# Nanobody variants against a bacterial DUF302 domain-containing protein

Target, a bacterial DUF302 domain-containing protein: MNRNEDLYCVESEKSVAQFVADFAEVVKKNDFVVNNYDTMNMKETFRAHGGTVPDEFDLHMMQVCKPTKADGSLTMNPERAIFMPKFVMVFSKDGKTQVRYLSYSADDIAAFVLDDPKFSESVGQTFVKIRSMIDEVK

Starting nanobody, numbered sequentially along its chain: EVQLVESGGGLVQPGRSLTLSCAASGFTISDYLMGWYRQAPGKQRELVAAIEDDRTNYADSVKGRFTISRDNAKNSIYLQMNSLRPEDTALYYCAATLDGGGGPQYWGQGTQVTVSS

The two are predicted to dock like this:
Amino acid sequence: MNRNEDLYCVESEKSVAQFVADFAEVVKKNDFVVNNYDTMNMKETFRAHGGTVPDEFDLHMMQVCKPTKADGSLTMNPERAIFMPKFVMVFSKDGKTQVRYLSYSADDIAAFVLDDPKFSESVGQTFVKIRSMIDEVK
Amino acid sequence: EVQLVESGGGLVQPGRSLTLSCAASGFTISDYLMGWYRQAPGKQRELVAAIEDDRTNYADSVKGRFTISRDNAKNSIYLQMNSLRPEDTALYYCAATLDGGGGPQYWGQGTQVTVSS
Repeated sequence: MNRNEDLYCVESEKSVAQFVADFAEVVKKNDFVVNNYDTMNMKETFRAHGGTVPDEFDLHMMQVCKPTKADGSLTMNPERAIFMPKFVMVFSKDGKTQVRYLSYSADDIAAFVLDDPKFSESVGQTFVKIRSMIDEVK
Repeated sequence: EVQLVESGGGLVQPGRSLTLSCAASGFTISDYLMGWYRQAPGKQRELVAAIEDDRTNYADSVKGRFTISRDNAKNSIYLQMNSLRPEDTALYYCAATLDGGGGPQYWGQGTQVTVSS
């Protein structure tokens, strides 16, 4: 794992709220969904479950998914599951909006999901696509 | 252009057999996860059978009765449906999953199977 290659870091001049709204629209435009849209706002989610966060805390954990069910893929090889969750983190830090996204190359995926080169290649391309959607919004 | 064309549907009596065929063009089926899905009236589309490389999987409701197969030379997949029941009545779709991180990206138009006395 290589921080400079695997962790995509973006800073945006948009507010967290504006970045999140724009990113959700770009995700939908590209035939993805934000699967946890109703729970992605971590301030609201923590407070709903008895947690305490200050008013200036602002973190969205956005799960980006394909809209179609992956039941066929996962029943073929459940080892694929470790790369199915795709989370883009959007948060406020030092008055600026920060975006963080862990993504992996096809070679990295192949090192963890053995004997499955077609999965590694296709999901690697999806990770690149998600980076491009972040770039469209920033 | 990617196309999936199903054929072989029809009206059959309970207990009989049918073979569905799906001819693919615009891609090589051996490279991807191929599947049969079905949608009964008023129900959601569901996975029936899938094939990827040398692996196959089946919905519990059809296991032991249905067999998916692939002919790479004809770029086609098949569904052998034995011991058909009225609850197997549905529109059957062929589908291709190119990105294993999700579900199918390409669908055929479907072929109707009706199992009725």

All structures and binding effects here are computed, not measured.

## Side chains of CDR2 and CDR3

Q: The starting design cannot be placed reliably on the target, so its CDR2 residue D53 has no assignable contacts. Is D53Y predicted to weaken binding?

A: No, it strengthens predicted binding and is carried forward. Y53 lies against target D116, P117 and K118, with hydrogen bonds to D116 and the K118 backbone. The ring probably covers surface that aspartate cannot, and the substitution removes a negative charge near acidic target residues.

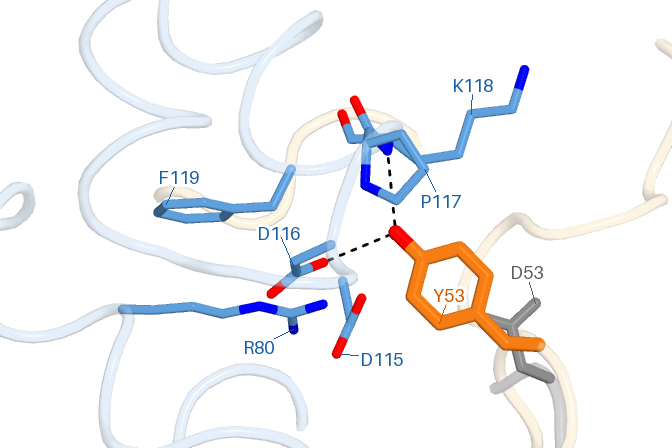
D53Y near target D116, P117 and K118, with the old side chain gray, the new one orange and target residues blue. Dashes in these pictures mark polar contacts in a single prediction; the text follows the consensus of the predictions, so the two can differ.

Q: Binder Y53 rests on target D116 to K118, and L98 in CDR3 grazes target S122. What is the expected affinity change for Y53D+L98V?

A: A decrease, with no dependable pose. Undoing the tyrosine is a likely cause, though the effect of V98 cannot be separated out.

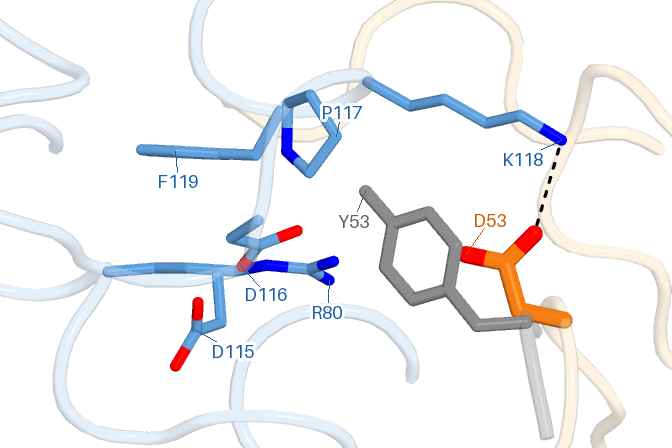
The Y53D substitution beside target D116, P117 and K118.

Q: Binder L98 brushes target S122, while its neighbor D99 contacts S122, forms a salt bridge with K66 and hydrogen-bonds to T126. Would L98T+D99T likely compromise the binder's hold?

A: Yes, the predicted hold is far weaker, and the binder finds no settled position. Neutral threonine cannot replace the salt bridge, which may matter, but either substitution could contribute.

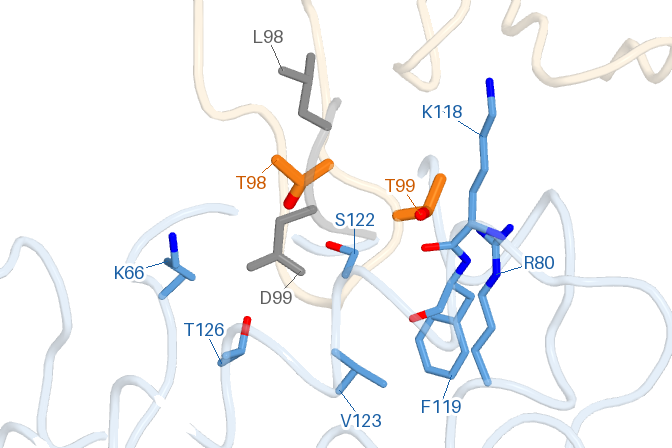
L98T+D99T with target K66, S122 and T126.

Q: Binder R55 in CDR2 leans on target M76, hydrogen-bonds to the D115 backbone and sits near the like-charged R80. Is predicted binding preserved, improved or reduced following R55I?

A: Greatly reduced, leaving the pose uncertain. Isoleucine removes the possible repulsion, but its side chain cannot hydrogen-bond, so arginine's polar reach seems to outweigh that relief.

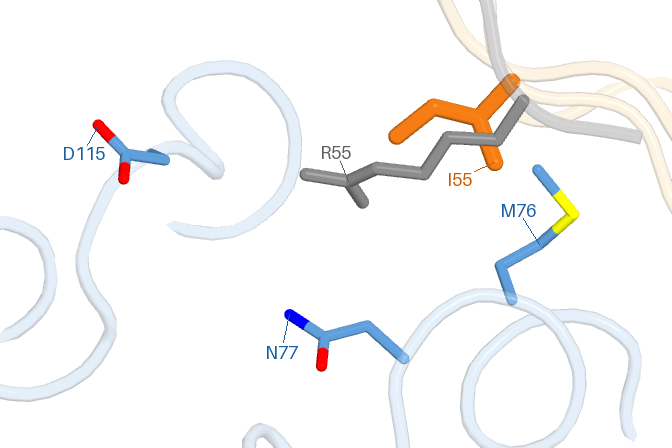
R55I beside target M76, N77 and D115.

Q: Binder E52 forms a salt bridge with target R80, although it also lies near the acidic D116. How should E52A be ranked against the best design so far?

A: Far below it in predicted binding, with no reliable placement. Pairing with R80 appears to be worth more than escaping the charge of D116.

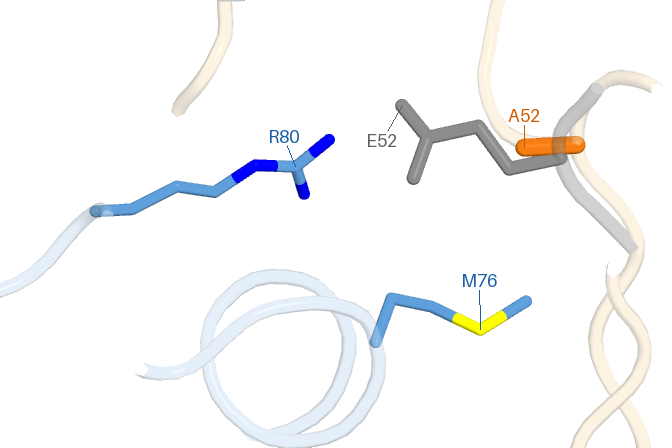
E52A, laid onto the earlier design's pose, with target M76 and R80.

Q: Binder R55 reaches target M76 and the D115 backbone. Does shortening it with R55A weaken modelled binding?

A: Yes, sharply, and the pose is again unresolved. Since both a small and a bulky nonpolar residue fare badly, this site probably depends on arginine's length, charge or hydrogen bonding.

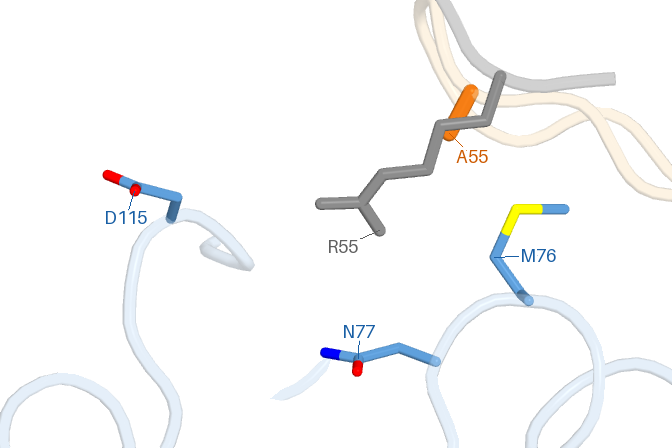
R55A beside target M76, N77 and D115.

Q: Binder Y53 covers target D116, P117 and K118. What is the expected affinity change for Y53R?

A: None to speak of, so tyrosine stays. R53 hydrogen-bonds to the backbone of target D115, while binder R55 gains a hydrogen bond to the target M76 backbone and no longer sits close to R80. Another long, hydrogen-bonding side chain can apparently serve here.

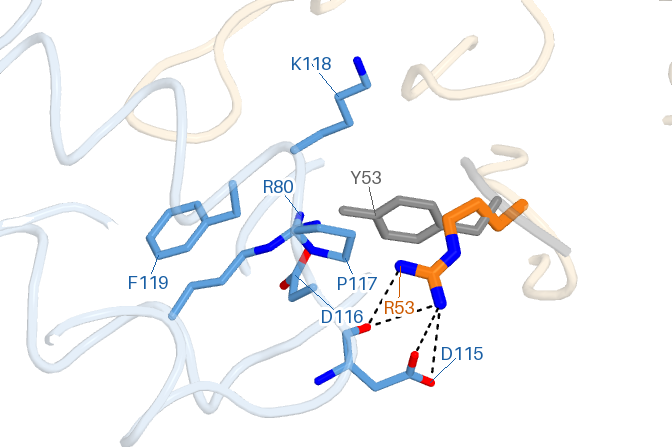
Y53R with target D115, D116, P117 and K118.

## The glycine stretch of CDR3

Q: Binder G100 hydrogen-bonds through its backbone to target S73. Would G100Y likely compromise the hold on the target?

A: Unlikely; the hold is predicted to tighten, and G100Y joins D53Y in the best design so far. Y100 keeps the S73 bond and nestles against target R80, K118, F119 and S122. The backbones of binder Y100 and L98 gain hydrogen bonds to S122, while binder D99 loses contact with S122 and T126. The ring probably fills space that glycine left empty.

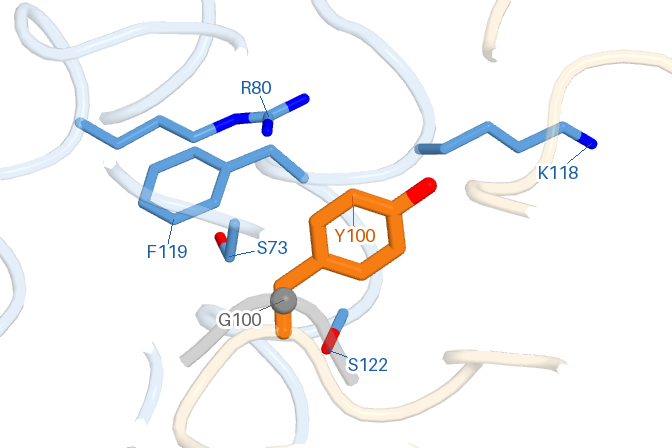
G100Y among target S73, R80, K118, F119 and S122.

Q: Binder Y100 now sits among target R80, K118, F119 and S122. Is computed binding preserved, improved or reduced following Y100R?

A: Much reduced, and no trustworthy pose emerges. Arginine gives up the aromatic ring and would bring positive charge near R80 and K118, either of which could explain the loss.

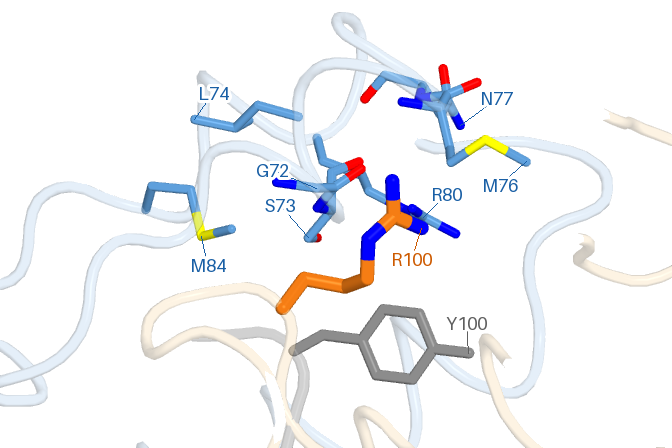
Y100R, laid onto the earlier design's pose, near target S73, M76, R80 and M84.

Q: The backbone of binder G103 hydrogen-bonds to target T68 and to the K69 backbone. Where should G103S rank against the best design so far?

A: Far below it in predicted binding, without a well-defined pose. Such close backbone pairing may require a conformation, or a tight fit, that suits glycine.

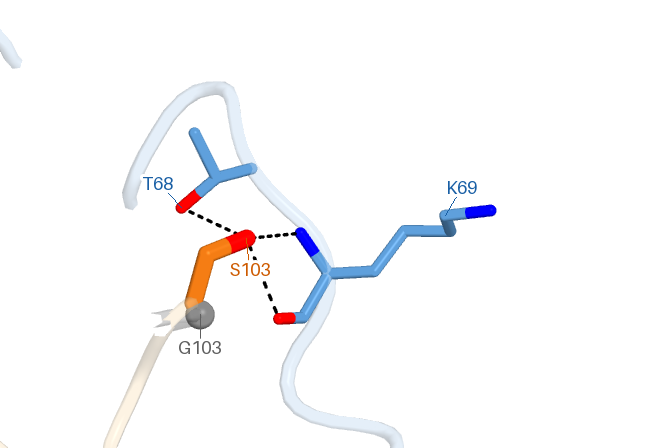
G103S next to target T68 and K69.

## Around target K118

Q: Binder Y53 touches target P117 and hydrogen-bonds to D116 and the K118 backbone. Does Y53G weaken predicted binding?

A: Yes, it does. G53 makes no lasting contact, binder Y32 leaves target K118, and binder L98 and Y100 lose some contact with target S122. New contacts from binder L33 to target G72 and binder R55 to the target M76 backbone do not appear to compensate. A large residue at 53 may steady this whole side of the interface.

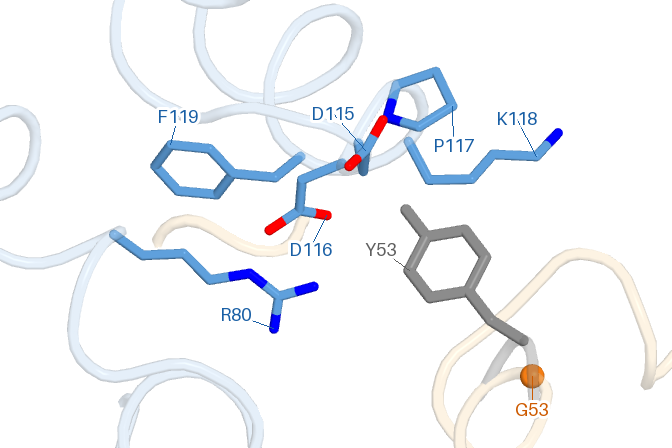
Y53G near target D116, P117 and K118.

Q: With Y100 in place, binder Y53 still spans target D116 to K118. What affinity change is expected for Y53D alone?

A: A decrease, even though D53 forms a salt bridge with K118. Binder S30, L33 and L47 gain contacts, but binder D31 and Y32 lose K118, and L98 loses its bond to target S122. The charge pair seems a poor trade for tyrosine's broad contact, especially near the acidic D116.

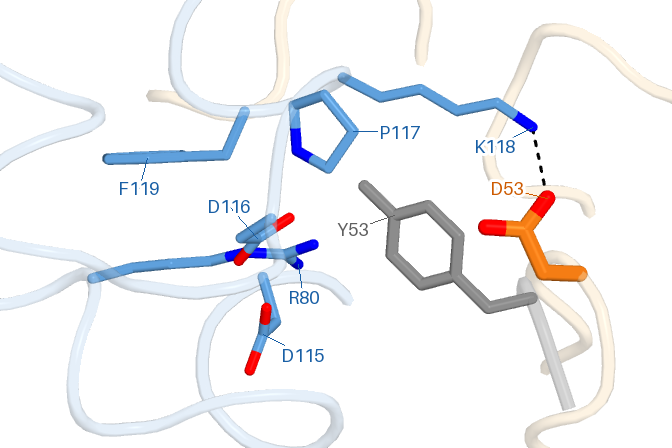
Y53D with target D115, D116 and K118.

Q: Binder Y32 in CDR1 rests against target K118. Would Y32E likely loosen the binder's hold?

A: Yes, the modelled hold weakens. E32 still touches K118 and adds a salt bridge to it, but binder D31 loses K118 and binder Y53 loses target D116. Disturbing these neighbors may cost more than the salt bridge supplies.

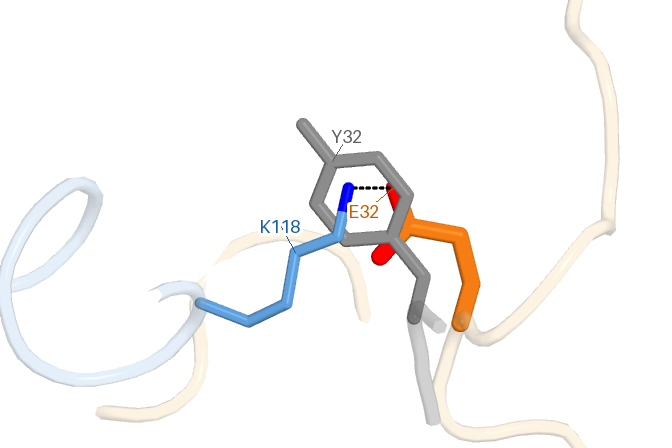
Y32E beside target K118.

## Across the CDR loops

Q: Binder G103 pairs through its backbone with target T68 and K69. Is predicted binding preserved, improved or reduced following G103M?

A: Severely reduced, with no convincing placement. Large, nonpolar methionine fares as poorly as small, polar serine, suggesting that having a side chain at all is the problem.

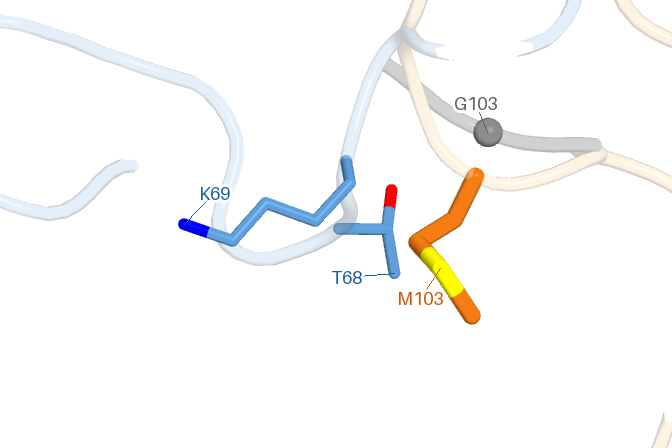
G103M, laid onto the earlier design's pose, with target T68 and K69.

Q: Binder N57 in CDR2 only skims target T75 and M76, and binder G101 in CDR3 makes faint contact with target K66, T68, A70 and M84. How should N57Y+G101D be ranked against the best design so far?

A: Far above it in predicted binding, and both substitutions are kept. Y57 settles onto T75 and M76, while D101 forms a salt bridge with target K86 and lies against T126, hydrogen-bonding to it. Binder A50 also gains contact with M76, and Y100 loses its bond to target S73. Covering the methionine and pairing with the lysine could both help, but neither substitution is tested alone.

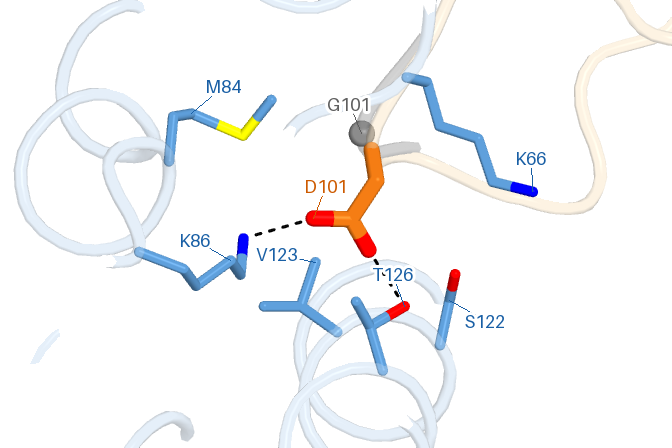
The G101D substitution with target K66, M84, K86 and T126.

Q: Binder S30 in CDR1 just reaches target K118. Does S30D weaken predicted binding?

A: No, it looks unaffected, and serine stays. D30 lies against K118 and forms a salt bridge, but the attraction may only repay the cost of drawing the charges out of water.

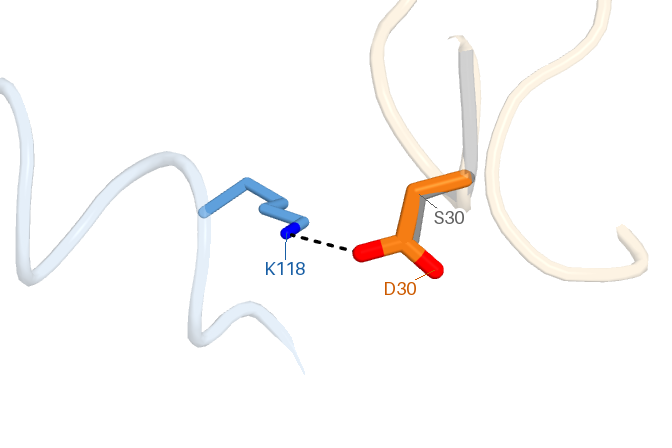
S30D beside target K118.

## The whole interface

The best design overall is D53Y+N57Y+G100Y+G101D, which has a confidently modelled interface and ranks far above the start in predicted binding.

Final sequence: EVQLVESGGGLVQPGRSLTLSCAASGFTISDYLMGWYRQAPGKQRELVAAIEYDRTYYADSVKGRFTISRDNAKNSIYLQMNSLRPEDTALYYCAATLDYDGGPQYWGQGTQVTVSS

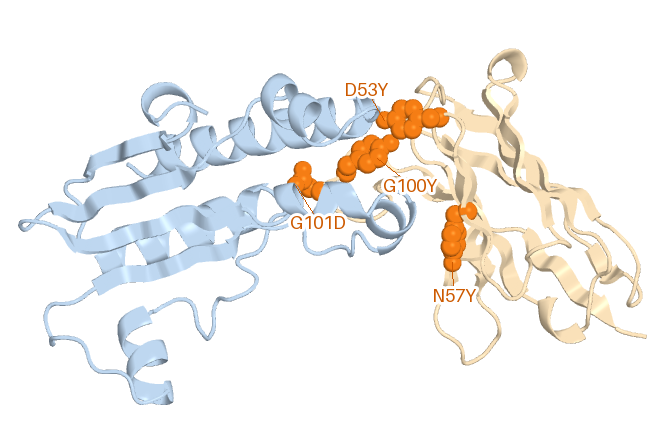
The final complex, with the target pale blue, the binder pale orange and side chains that differ from the start as orange spheres.

In the binder's CDR2, the predictions favor a large, hydrogen-bonding residue at 53 against target D115 to K118, with tyrosine and arginine about level. They also favor keeping the acidic E52 and basic R55, which in the final model pair with target R80 and D116 respectively. Binder Y57 joins L33 and A50 around target M76.

In CDR3, they favor tyrosine at 100 against target R80, K118 and F119, and glycine at 103 for backbone bonding to target T68 and K69. Acidic residues at 99 and 101 meet target K66 and K86, although the evidence for binder positions 57, 99 and 101 comes only from paired substitutions.

The predictions disfavor alanine at binder position 52, glycine or aspartate at 53, nonpolar residues at 55, arginine at 100 and side chains at 103. They also give no reward for adding salt bridges to target K118: an acid at 30 changes little, and acids replacing the tyrosines at 32 or 53 lower expected affinity.